# Reading a minibinder interface on molybdenum cofactor guanylyltransferase

A phenylalanine on a glycine-rich loop was the most distinctive residue of this site, a large aromatic ring among small neighbors. The target was molybdenum cofactor guanylyltransferase from Pseudomonadota, and the binder was a helical minibinder of 83 residues.

Target sequence: MAVILAGGEARRMGGGDKTLIELGGKPILRHILDRLTPQCKDVIINANGDLNRFKSFGLSVIADRLDGFLGPLAGILAGLDAAAAQYPNKTHVLSLAGDTPFIPLNLVERMLNKASPTGLVCAASGGRTHPVFGLWPVSIRAELRDKLINDGIRKIDGFTAAYDVEICHFDGIPDPFFNINTSDDKDKADRILSQVL

Starting binder sequence: SQKEAVIYIELLLDNIEKFWWYYGVGGDDEKIEELAKKMEEKYEKMVELYENGEKDEELIKEYEEAKAYYEEALKYYEEYLKQ

Folding the sequences together gives this model.
Amino acid sequence: MAVILAGGEARRMGGGDKTLIELGGKPILRHILDRLTPQCKDVIINANGDLNRFKSFGLSVIADRLDGFLGPLAGILAGLDAAAAQYPNKTHVLSLAGDTPFIPLNLVERMLNKASPTGLVCAASGGRTHPVFGLWPVSIRAELRDKLINDGIRKIDGFTAAYDVEICHFDGIPDPFFNINTSDDKDKADRILSQVL
Amino acid sequence: SQKEAVIYIELLLDNIEKFWWYYGVGGDDEKIEELAKKMEEKYEKMVELYENGEKDEELIKEYEEAKAYYEEALKYYEEYLKQ
């Protein structure tokens, strides 16, 4: 199963959620789902605030369970807790960023091929890792909760340093993990959709 | 006005949330962490001023300072990712 992390976006600074910005007439989130749902049956959205803004996508939307500003690990924990509670035969959760419209069509298969009972998997492309694109054993959720609450850890790579992390390398031009942060990024993404690159 | 104060408090919360998200994915960067903590201090001050019925002008001042910290951190984080 997968959790799309739709948090970390400045909704009030002139645009609302980044994952809802349109590319080619579709929200970024729809681009992600069109590529993800063929390869992953069970998908949930992690977001805070008014969850009704995601209602039209027909997926479960879960908020972070812990109070405060805890970063992406809180969303990953929410996904792990949902898997433990509602998907008893799932051993792993795949996390994804909500700002990456062109994810690999073989993302889930490639990440699962690296899976182990106790190891983590992290996606990489273009000579760098993408910590938000991780495969997480459901069994780690209690330790993750403890680190968030008692140790105040917020950084993904700060948490994963204690684990064996397998790196799953992806190739592609344009970069399948290209993410959208600025208007220039959106312009580039529009060009990718039109095949002018 | 009281409605304006709520809007600025909500804008600050959105910026703090986004900043801690970037910190979480961006690796170890003490400058980004420092700016996030300063934004949280401004948020706490703004909530205090709002609850005590302080003037909107003071809330706007605190928001503008916190926004500047957020914009600096975002710029620094984006430069860090390009390396």
């Amino acid at each position: 199963m997968a959790v799309i992390l739709a948090g970390g976006e400045a909704r009030r600074m002139g645009g609302g959620d980044k994952t809802l910005i349109e590319l080619g007439g579709k929200p970024i989130l729809r681009h992600i789902l069109d590529r993800l749902t063929p390869q992953c049956k069970d998908v949930i959205i992690n977001a805070n605030g008014d969850l009704n803004r995601f209602k039209s996508f027909g997926l479960s939307v879960i908020a972070d369970r812990l109070d405060g500003f805890l970063g992406p690990l809180a969303g990953i924990l929410a996904g792990l807790d949902a898997a433990a509670a509602q998907y008893p035969n799932k051993t792993h959760v795949l996390s994804l960023a909500g700002d990456t419209p062109f994810i690999p069509l073989n993302l889930v298969e490639r990440m699962l091929n690296k899976a182990s009972p106790t190891g983590l998997v992290c996606a990489a492309s273009g000579g760098r890792t993408h910590p938000v694109f991780g495969l997480w054993p459901v069994s780690i959720r209690a330790e993750l909760r403890d680190k968030l609450i008692n140790d105040g850890i917020r950084k993904i790579d700060g948490f994963t340093a204690a684990y064996d992390v397998e790196i799953c390398h992806f190739d592609g031009i344009p970069d399948p993990f290209f993410n959208i942060n600025t208007s220039d990024d959106k312009d580039k993404a529009d060009r990718i959709l039109s095949q002018v690159l | 006005s009281q409605k304006e104060a709520v809007i600025y408090i909500e804008l600050l919360l959105d910026n703090i949330e986004k900043f801690w998200w970037y910190y979480g994915v961006g690796g170890d960067d003490e400058k980004i962490e420092e700016l996030a903590k300063k934004m949280e201090e401004k948020y706490e001050k703004m909530v205090e001023l709002y609850e005590n019925g302080e003037k909107d002008e003071e809330l706007i001042k605190e928001y503008e300072e916190a926004k500047a910290y957020y914009e600096e951190a975002l710029k620094y984080y984006e430069e860090y990712l390009k390396q």

A script chose the substitutions, and each variant was built on the running best and compared with it. All structures and changes in binding were computed, and none was checked by experiment.

## Variant 1: Y to F at position 63

This substitution removed the hydroxyl from Y63, in the binder's third helix. The starting design could not be placed reliably on the target, so the tyrosine's contacts were unknown. Predicted binding was essentially unchanged. The variant's placement was also uncertain, and the starting design remained the running best.

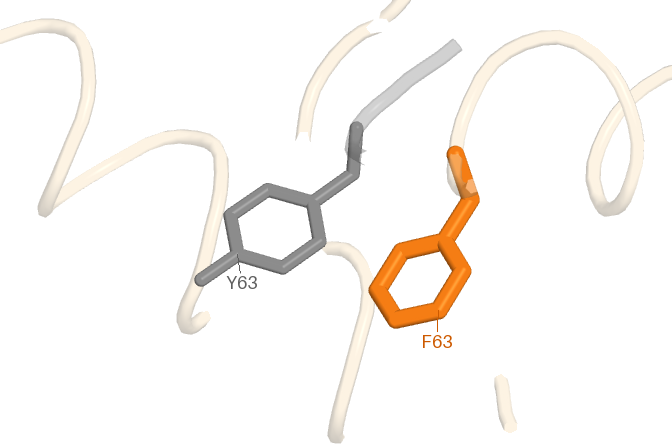
Y to F at position 63, with the old binder laid onto the new pose, the old side chain gray and the new one orange; target residues, blue in the close-ups, were too distant to draw here. Throughout, dashed lines are the polar contacts of just the one model drawn; a bond that most other predictions lack is treated as absent in the text.

## Variant 2: E to M at position 17

In the binder's first helix, E17, which had no assignable partners, gave way to a flexible, nonpolar methionine. The substitution was predicted to impair binding and was dropped. Losing the negative charge may have mattered, but there was no dependable complex in which to check this.

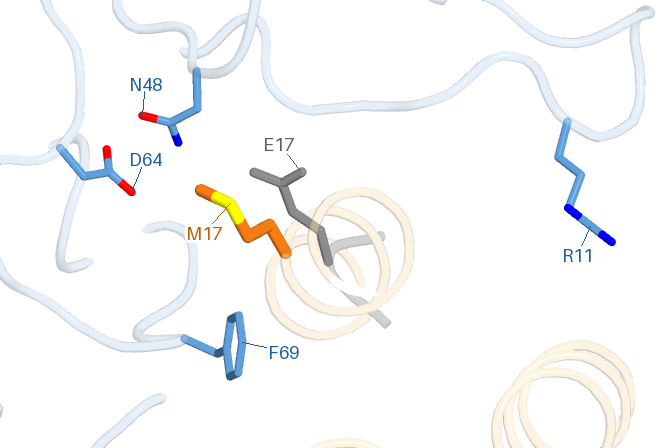
E to M at position 17, with target residues R11, N48, D64 and F69.

## Variant 3: W to Y at position 21

Tyrosine offered a smaller aromatic ring in place of the binder's W21, a first-helix residue whose contacts were likewise unknown. Predicted binding was reduced, and tryptophan was kept. The larger ring may have supplied useful surface, although neither design was placed well enough to show where.

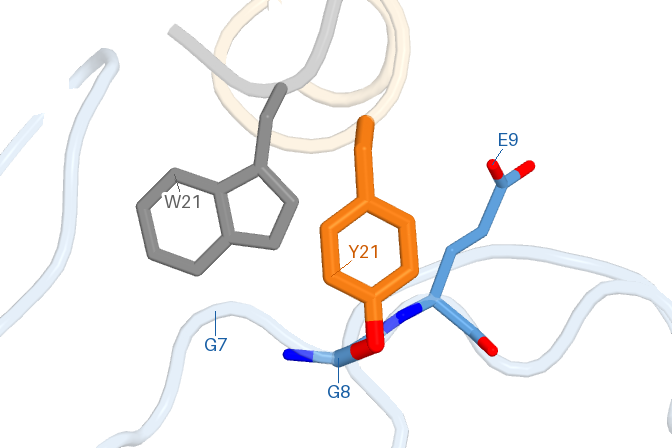
W to Y at position 21, with the old binder laid onto the new pose and target residues G7, G8 and E9.

## Variant 4: N to D at position 15

The amide of the binder's N15, another first-helix residue without known partners, became a carboxylate of nearly the same shape. Predicted binding was greatly improved. This variant became the running best, and its position on the target was defined well enough for contacts to be read.

D15 itself made no consistent contact with the target, so direct contacts did not explain the gain. The added negative charge may have suited a site bearing the target's R11 and R12, or it may have acted through the binder's own structure.

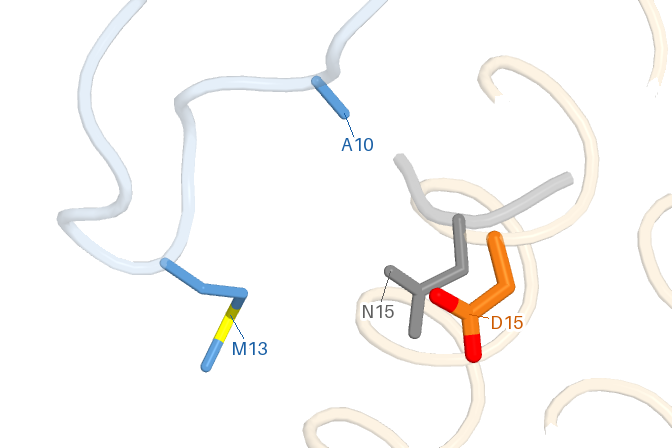
N to D at position 15, with target residues A10 and M13.

## Variant 5: E to H at position 17

With D15 carried forward, histidine replaced the binder's E17, which lay against F69, the target's loop phenylalanine. Predicted binding was sharply reduced, and the binder's placement became uncertain. A ring might seem a natural partner for phenylalanine, but histidine probably could not stand in for the reach and charge of glutamate.

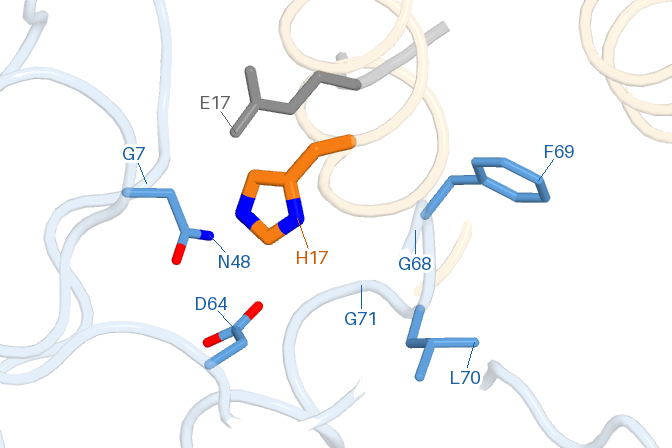
E to H at position 17, with target residues including N48, D64, G68 and F69.

## Variant 6: I to G at position 16

The binder's neighboring I16 also rested on the target's F69, and glycine removed its side chain entirely. This was predicted to impair binding severely, leaving no trustworthy arrangement of the complex. The likely costs were a lost hydrophobic contact and a less stable first helix, since glycine's flexibility favors the unfolded chain.

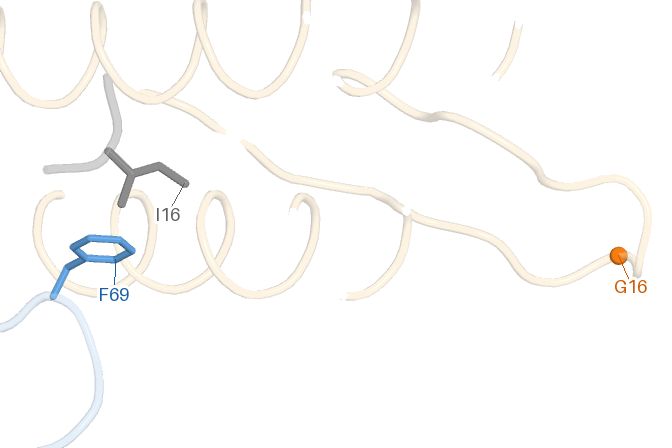
I to G at position 16, with the variant laid onto the earlier design's pose beside target residue F69.

## Variant 7: Y to F at position 23

Phenylalanine kept the ring but removed the hydroxyl of the binder's Y23, which extended from the first helix to the target's R154 and K155. Predicted binding was greatly reduced, and the new contacts could not be established. The hydroxyl may have suited these charged neighbors, but it had shown no hydrogen bond to the target, so the size of the loss went unexplained.

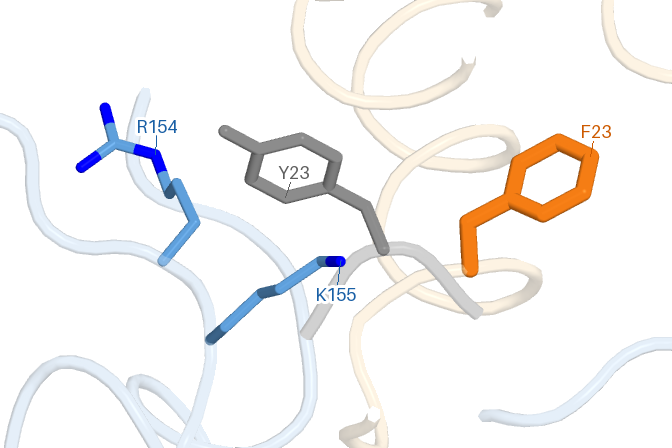
Y to F at position 23, with target residues R154 and K155.

## Variant 8: Y to E at position 69

Glutamate replaced the binder's Y69, which reached from the third helix to cover the target's G68 and F69. A large reduction in predicted binding followed, and the variant had no well-defined position. A broad ring can lie closely against glycine and phenylalanine, whereas a carboxylate would probably have given up water there for little return.

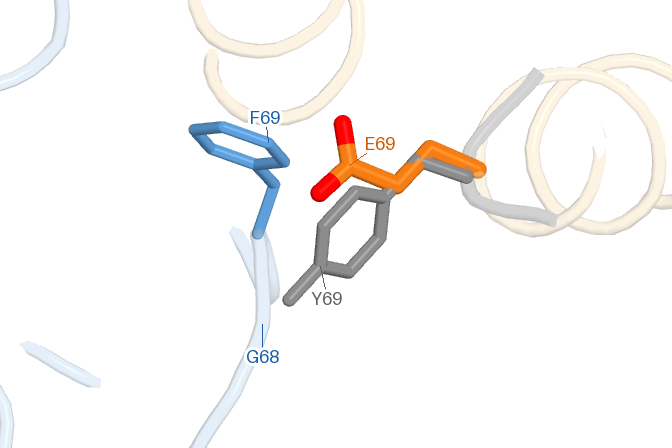
Y to E at position 69, with the variant laid onto the earlier design's pose beside target residues G68 and F69.

## Variant 9: E to S at position 17

The binder's E17, in contact with the target's F69, was shortened to a neutral serine. Predicted binding was strongly reduced. S17 only grazed that ring, and the binder's E10 lost its contact with the target's M13. Serine was probably too short to fill glutamate's place, and it also lacked the charge.

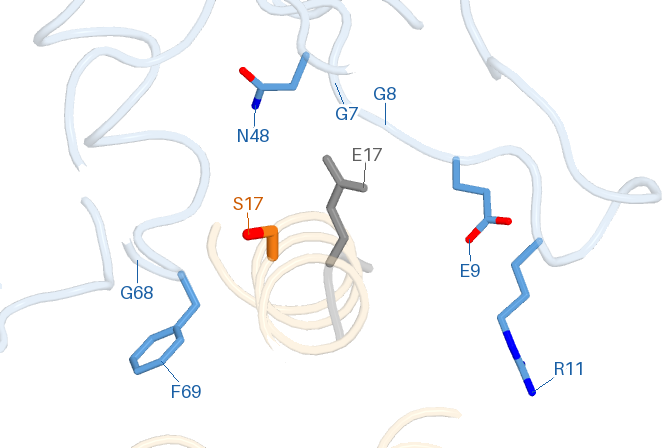
E to S at position 17, with target residues including G8, R11 and F69.

## Variant 10: W to E at position 21

In the running best, the binder's W21 nestled against the target's L5, P72 and V132. Replacing it with glutamate was predicted to impair binding greatly, and no reliable placement emerged. Those nonpolar target residues offered nothing to compensate a buried charge. Together with the earlier tyrosine result, this suggested a need for a large hydrophobic surface.

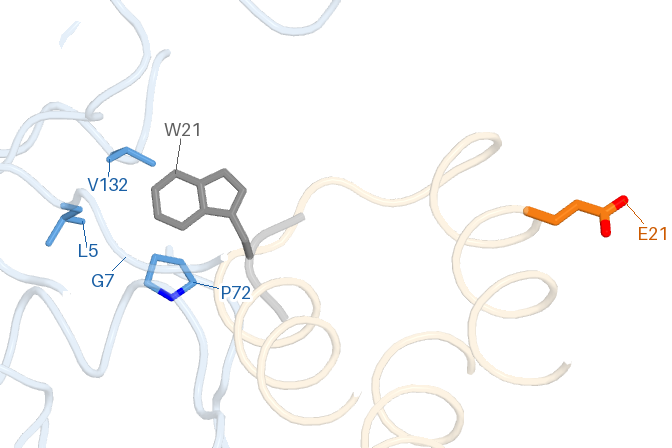
W to E at position 21, with the variant laid onto the earlier design's pose among target residues L5, G7, P72 and V132.

## Variant 11: E to R at position 17

Arginine reversed the charge of the binder's E17 while keeping a long side chain where glutamate had met the target's F69. Predicted binding was reduced by a wide margin, and the complex was poorly defined. Length alone was apparently insufficient, and a positive charge may have been unwelcome near the target's arginine-bearing loop.

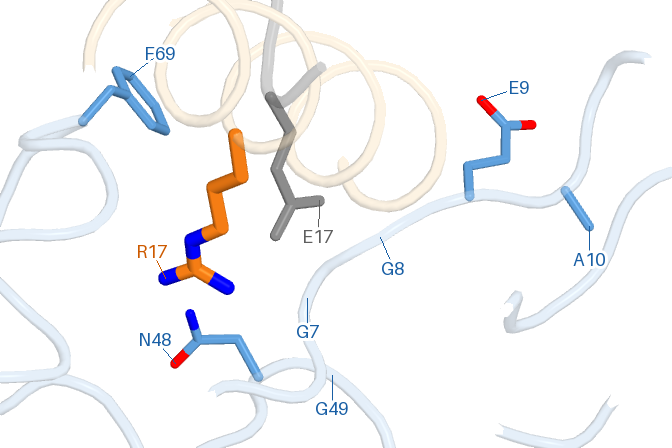
E to R at position 17, with target residues including G8, E9, N48 and F69.

## Variant 12: Y to L at position 69

Leucine put a branched, nonpolar side chain where the binder's Y69 had lain over the target's G68 and F69. The substitution was predicted to impair binding heavily, and the variant's contacts were uncertain. Since glutamate had fared similarly, the position seemed to need something particular to tyrosine, most plausibly its flat ring.

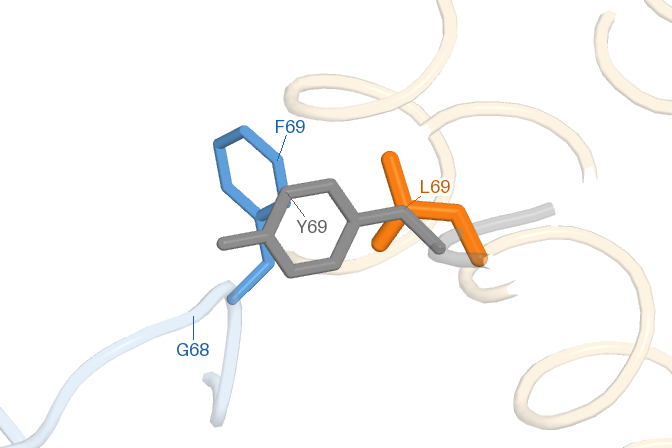
Y to L at position 69, with the variant laid onto the earlier design's pose beside target residues G68 and F69.

## Variant 13: E to T at position 17

Threonine, short and branched near the backbone, replaced the binder's E17 beside the target's F69. Predicted binding was greatly reduced, with no dependable placement. Threonine is a relatively poor helix former, but the simpler inference was that it shared a shortcoming with methionine, histidine, serine and arginine: none carried a carboxylate.

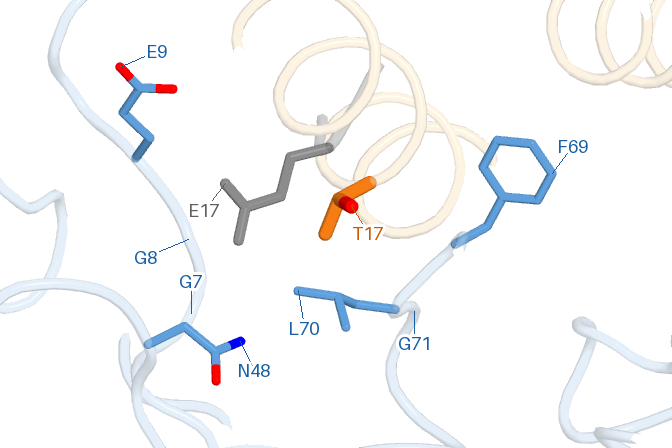
E to T at position 17, with target residues including G7, G8, N48 and F69.

## Variant 14: L to G at position 13

Glycine took the place of the binder's L13, which leaned from the first helix onto the target's F69. Predicted binding was sharply reduced.

G13 scarcely reached the ring, and the binder shifted, bringing its E40 and Y43 against the target's F69. The hydrogen bonds from the binder's W20 to the target's F69 backbone and from the binder's Y22 to the target's K18 disappeared, as did the contact between the binder's Y69 and the target's G68. Leucine had probably helped hold the helix in register, and the new contacts did not make up for it.

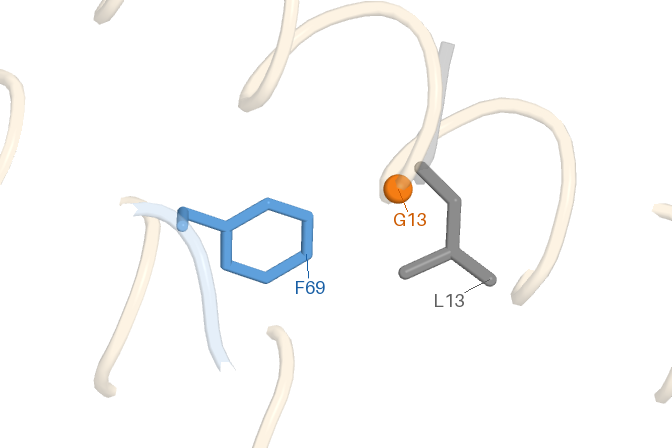
L to G at position 13, with target residue F69.

## Variant 15: Y to K at position 23

Lysine replaced the binder's Y23 alongside the target's R154 and K155. This was predicted to impair binding strongly, and the binder could not be located with confidence. Repulsion between positive charges may have contributed, but neutral phenylalanine had also done poorly, suggesting a preference for the complete tyrosine side chain.

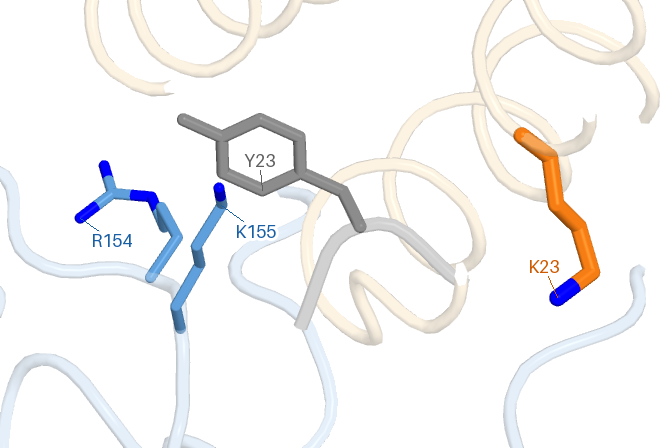
Y to K at position 23, with the variant laid onto the earlier design's pose beside target residues R154 and K155.

## Variant 16: V to Y at position 25

The binder's V25, which sat in the first helix against the target's P72 and V132, was enlarged to tyrosine. Predicted binding was greatly reduced, and no clear interface remained. The binder's W21 shared those partners, so there was probably little room for another large ring.

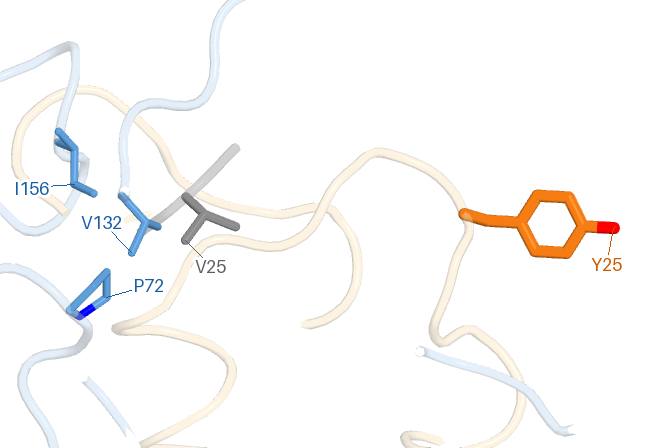
V to Y at position 25, with the variant laid onto the earlier design's pose among target residues P72, V132 and I156.

## Variant 17: Y to S at position 76

Serine replaced the binder's Y76, a third-helix residue that lay against the target's G152 and R154 and hydrogen-bonded to the G152 backbone. Predicted binding was reduced, though less drastically than in the preceding variant.

S76 merely brushed the target's R154, and the binder's E10 no longer met the target's M13. Serine kept a hydroxyl but presumably could not carry it far enough to reach the target's backbone. The design with only the D15 substitution remained the running best.

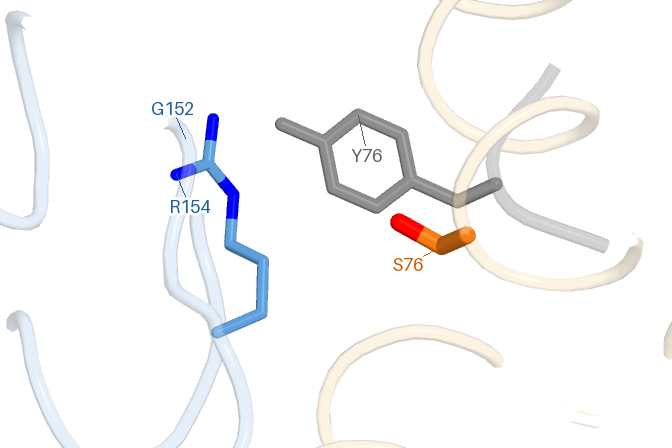
Y to S at position 76, with target residues G152 and R154.

## Variant 18: Y to F at position 63

The binder's Y63, which had no persistent contact with the target, was changed to phenylalanine, this time with D15 present. Predicted binding was improved, and the variant became the running best.

F63 made no lasting target contact either, but the interface changed elsewhere. The binder's D14 came against the target's R11, and both D14 and the binder's E17 gained salt bridges to that arginine. Meanwhile, the binder's E10 lost contact with the target's M13, and the binder's Y22 lost its hydrogen bond to the target's K18. The effect was probably indirect, perhaps a small adjustment between the binder's helices. The same substitution had made little difference in the starting design, so its value appeared to depend on the background.

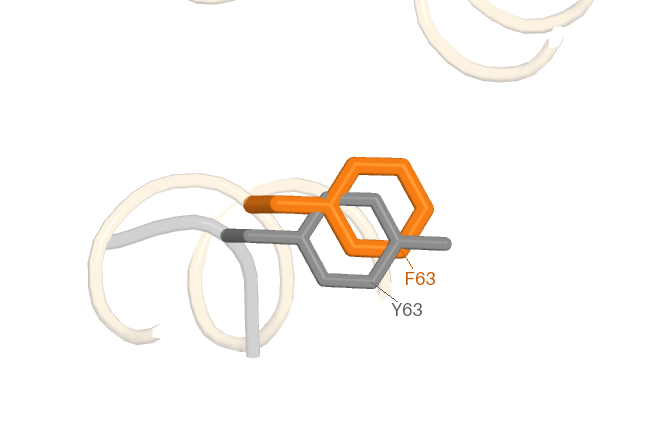
Y to F at position 63, with no target residue close enough to be drawn.

## The resulting design: N to D at position 15 and Y to F at position 63

Variant 18 was the best design overall. It carried both substitutions, and its predicted binding was greatly improved over the start, with a confidently modelled interface.

Final binder sequence: SQKEAVIYIELLLDDIEKFWWYYGVGGDDEKIEELAKKMEEKYEKMVELYENGEKDEELIKEFEEAKAYYEEALKYYEEYLKQ

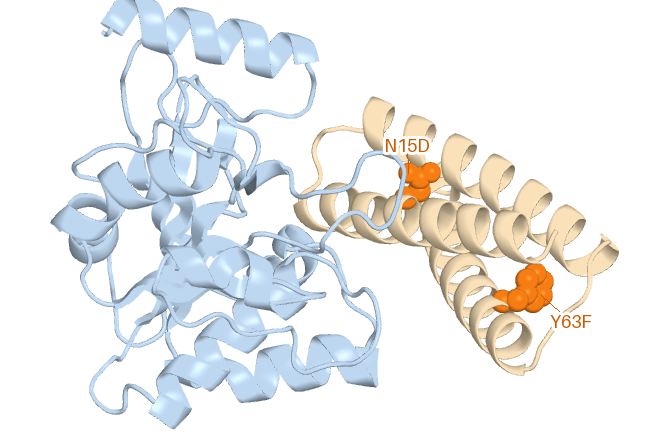
The whole final complex, with the target pale blue, the binder pale orange and the side chains that differ from the start, D15 and F63, as orange spheres.

## What this target wanted from a binder

The predictions favored a binder that surrounded the target's F69, using aliphatic side chains at positions 13 and 16 and tyrosine at position 69. The binder's W20, which was never varied, added a hydrogen bond to that phenylalanine's backbone. At the target's nonpolar patch of L5, A97, P72 and V132, the preference was for a large tryptophan at binder position 21 beside a compact valine at position 25.

Acidic residues were favored facing the target's arginine-bearing loop. The binder's E17 outperformed every replacement tried, and in the final model it touched the target's F69, hydrogen-bonded to its G8 backbone and formed a salt bridge with its R11. The binder's D14 and E10 paired with the target's R11 and R12, respectively, though neither was tested by substitution. Along the target's loop from G152 to K155, the predictions preferred tyrosines at binder positions 23 and 76. Outside the direct contacts, they favored aspartate at position 15 and, in its presence, phenylalanine at position 63.

The changes to avoid, by these predictions, were glycine at binder positions 13 and 16, loss of the carboxylate at 17, a smaller or charged residue at 21, a bulky ring at 25, and replacements that kept only part of an interface tyrosine's chemistry.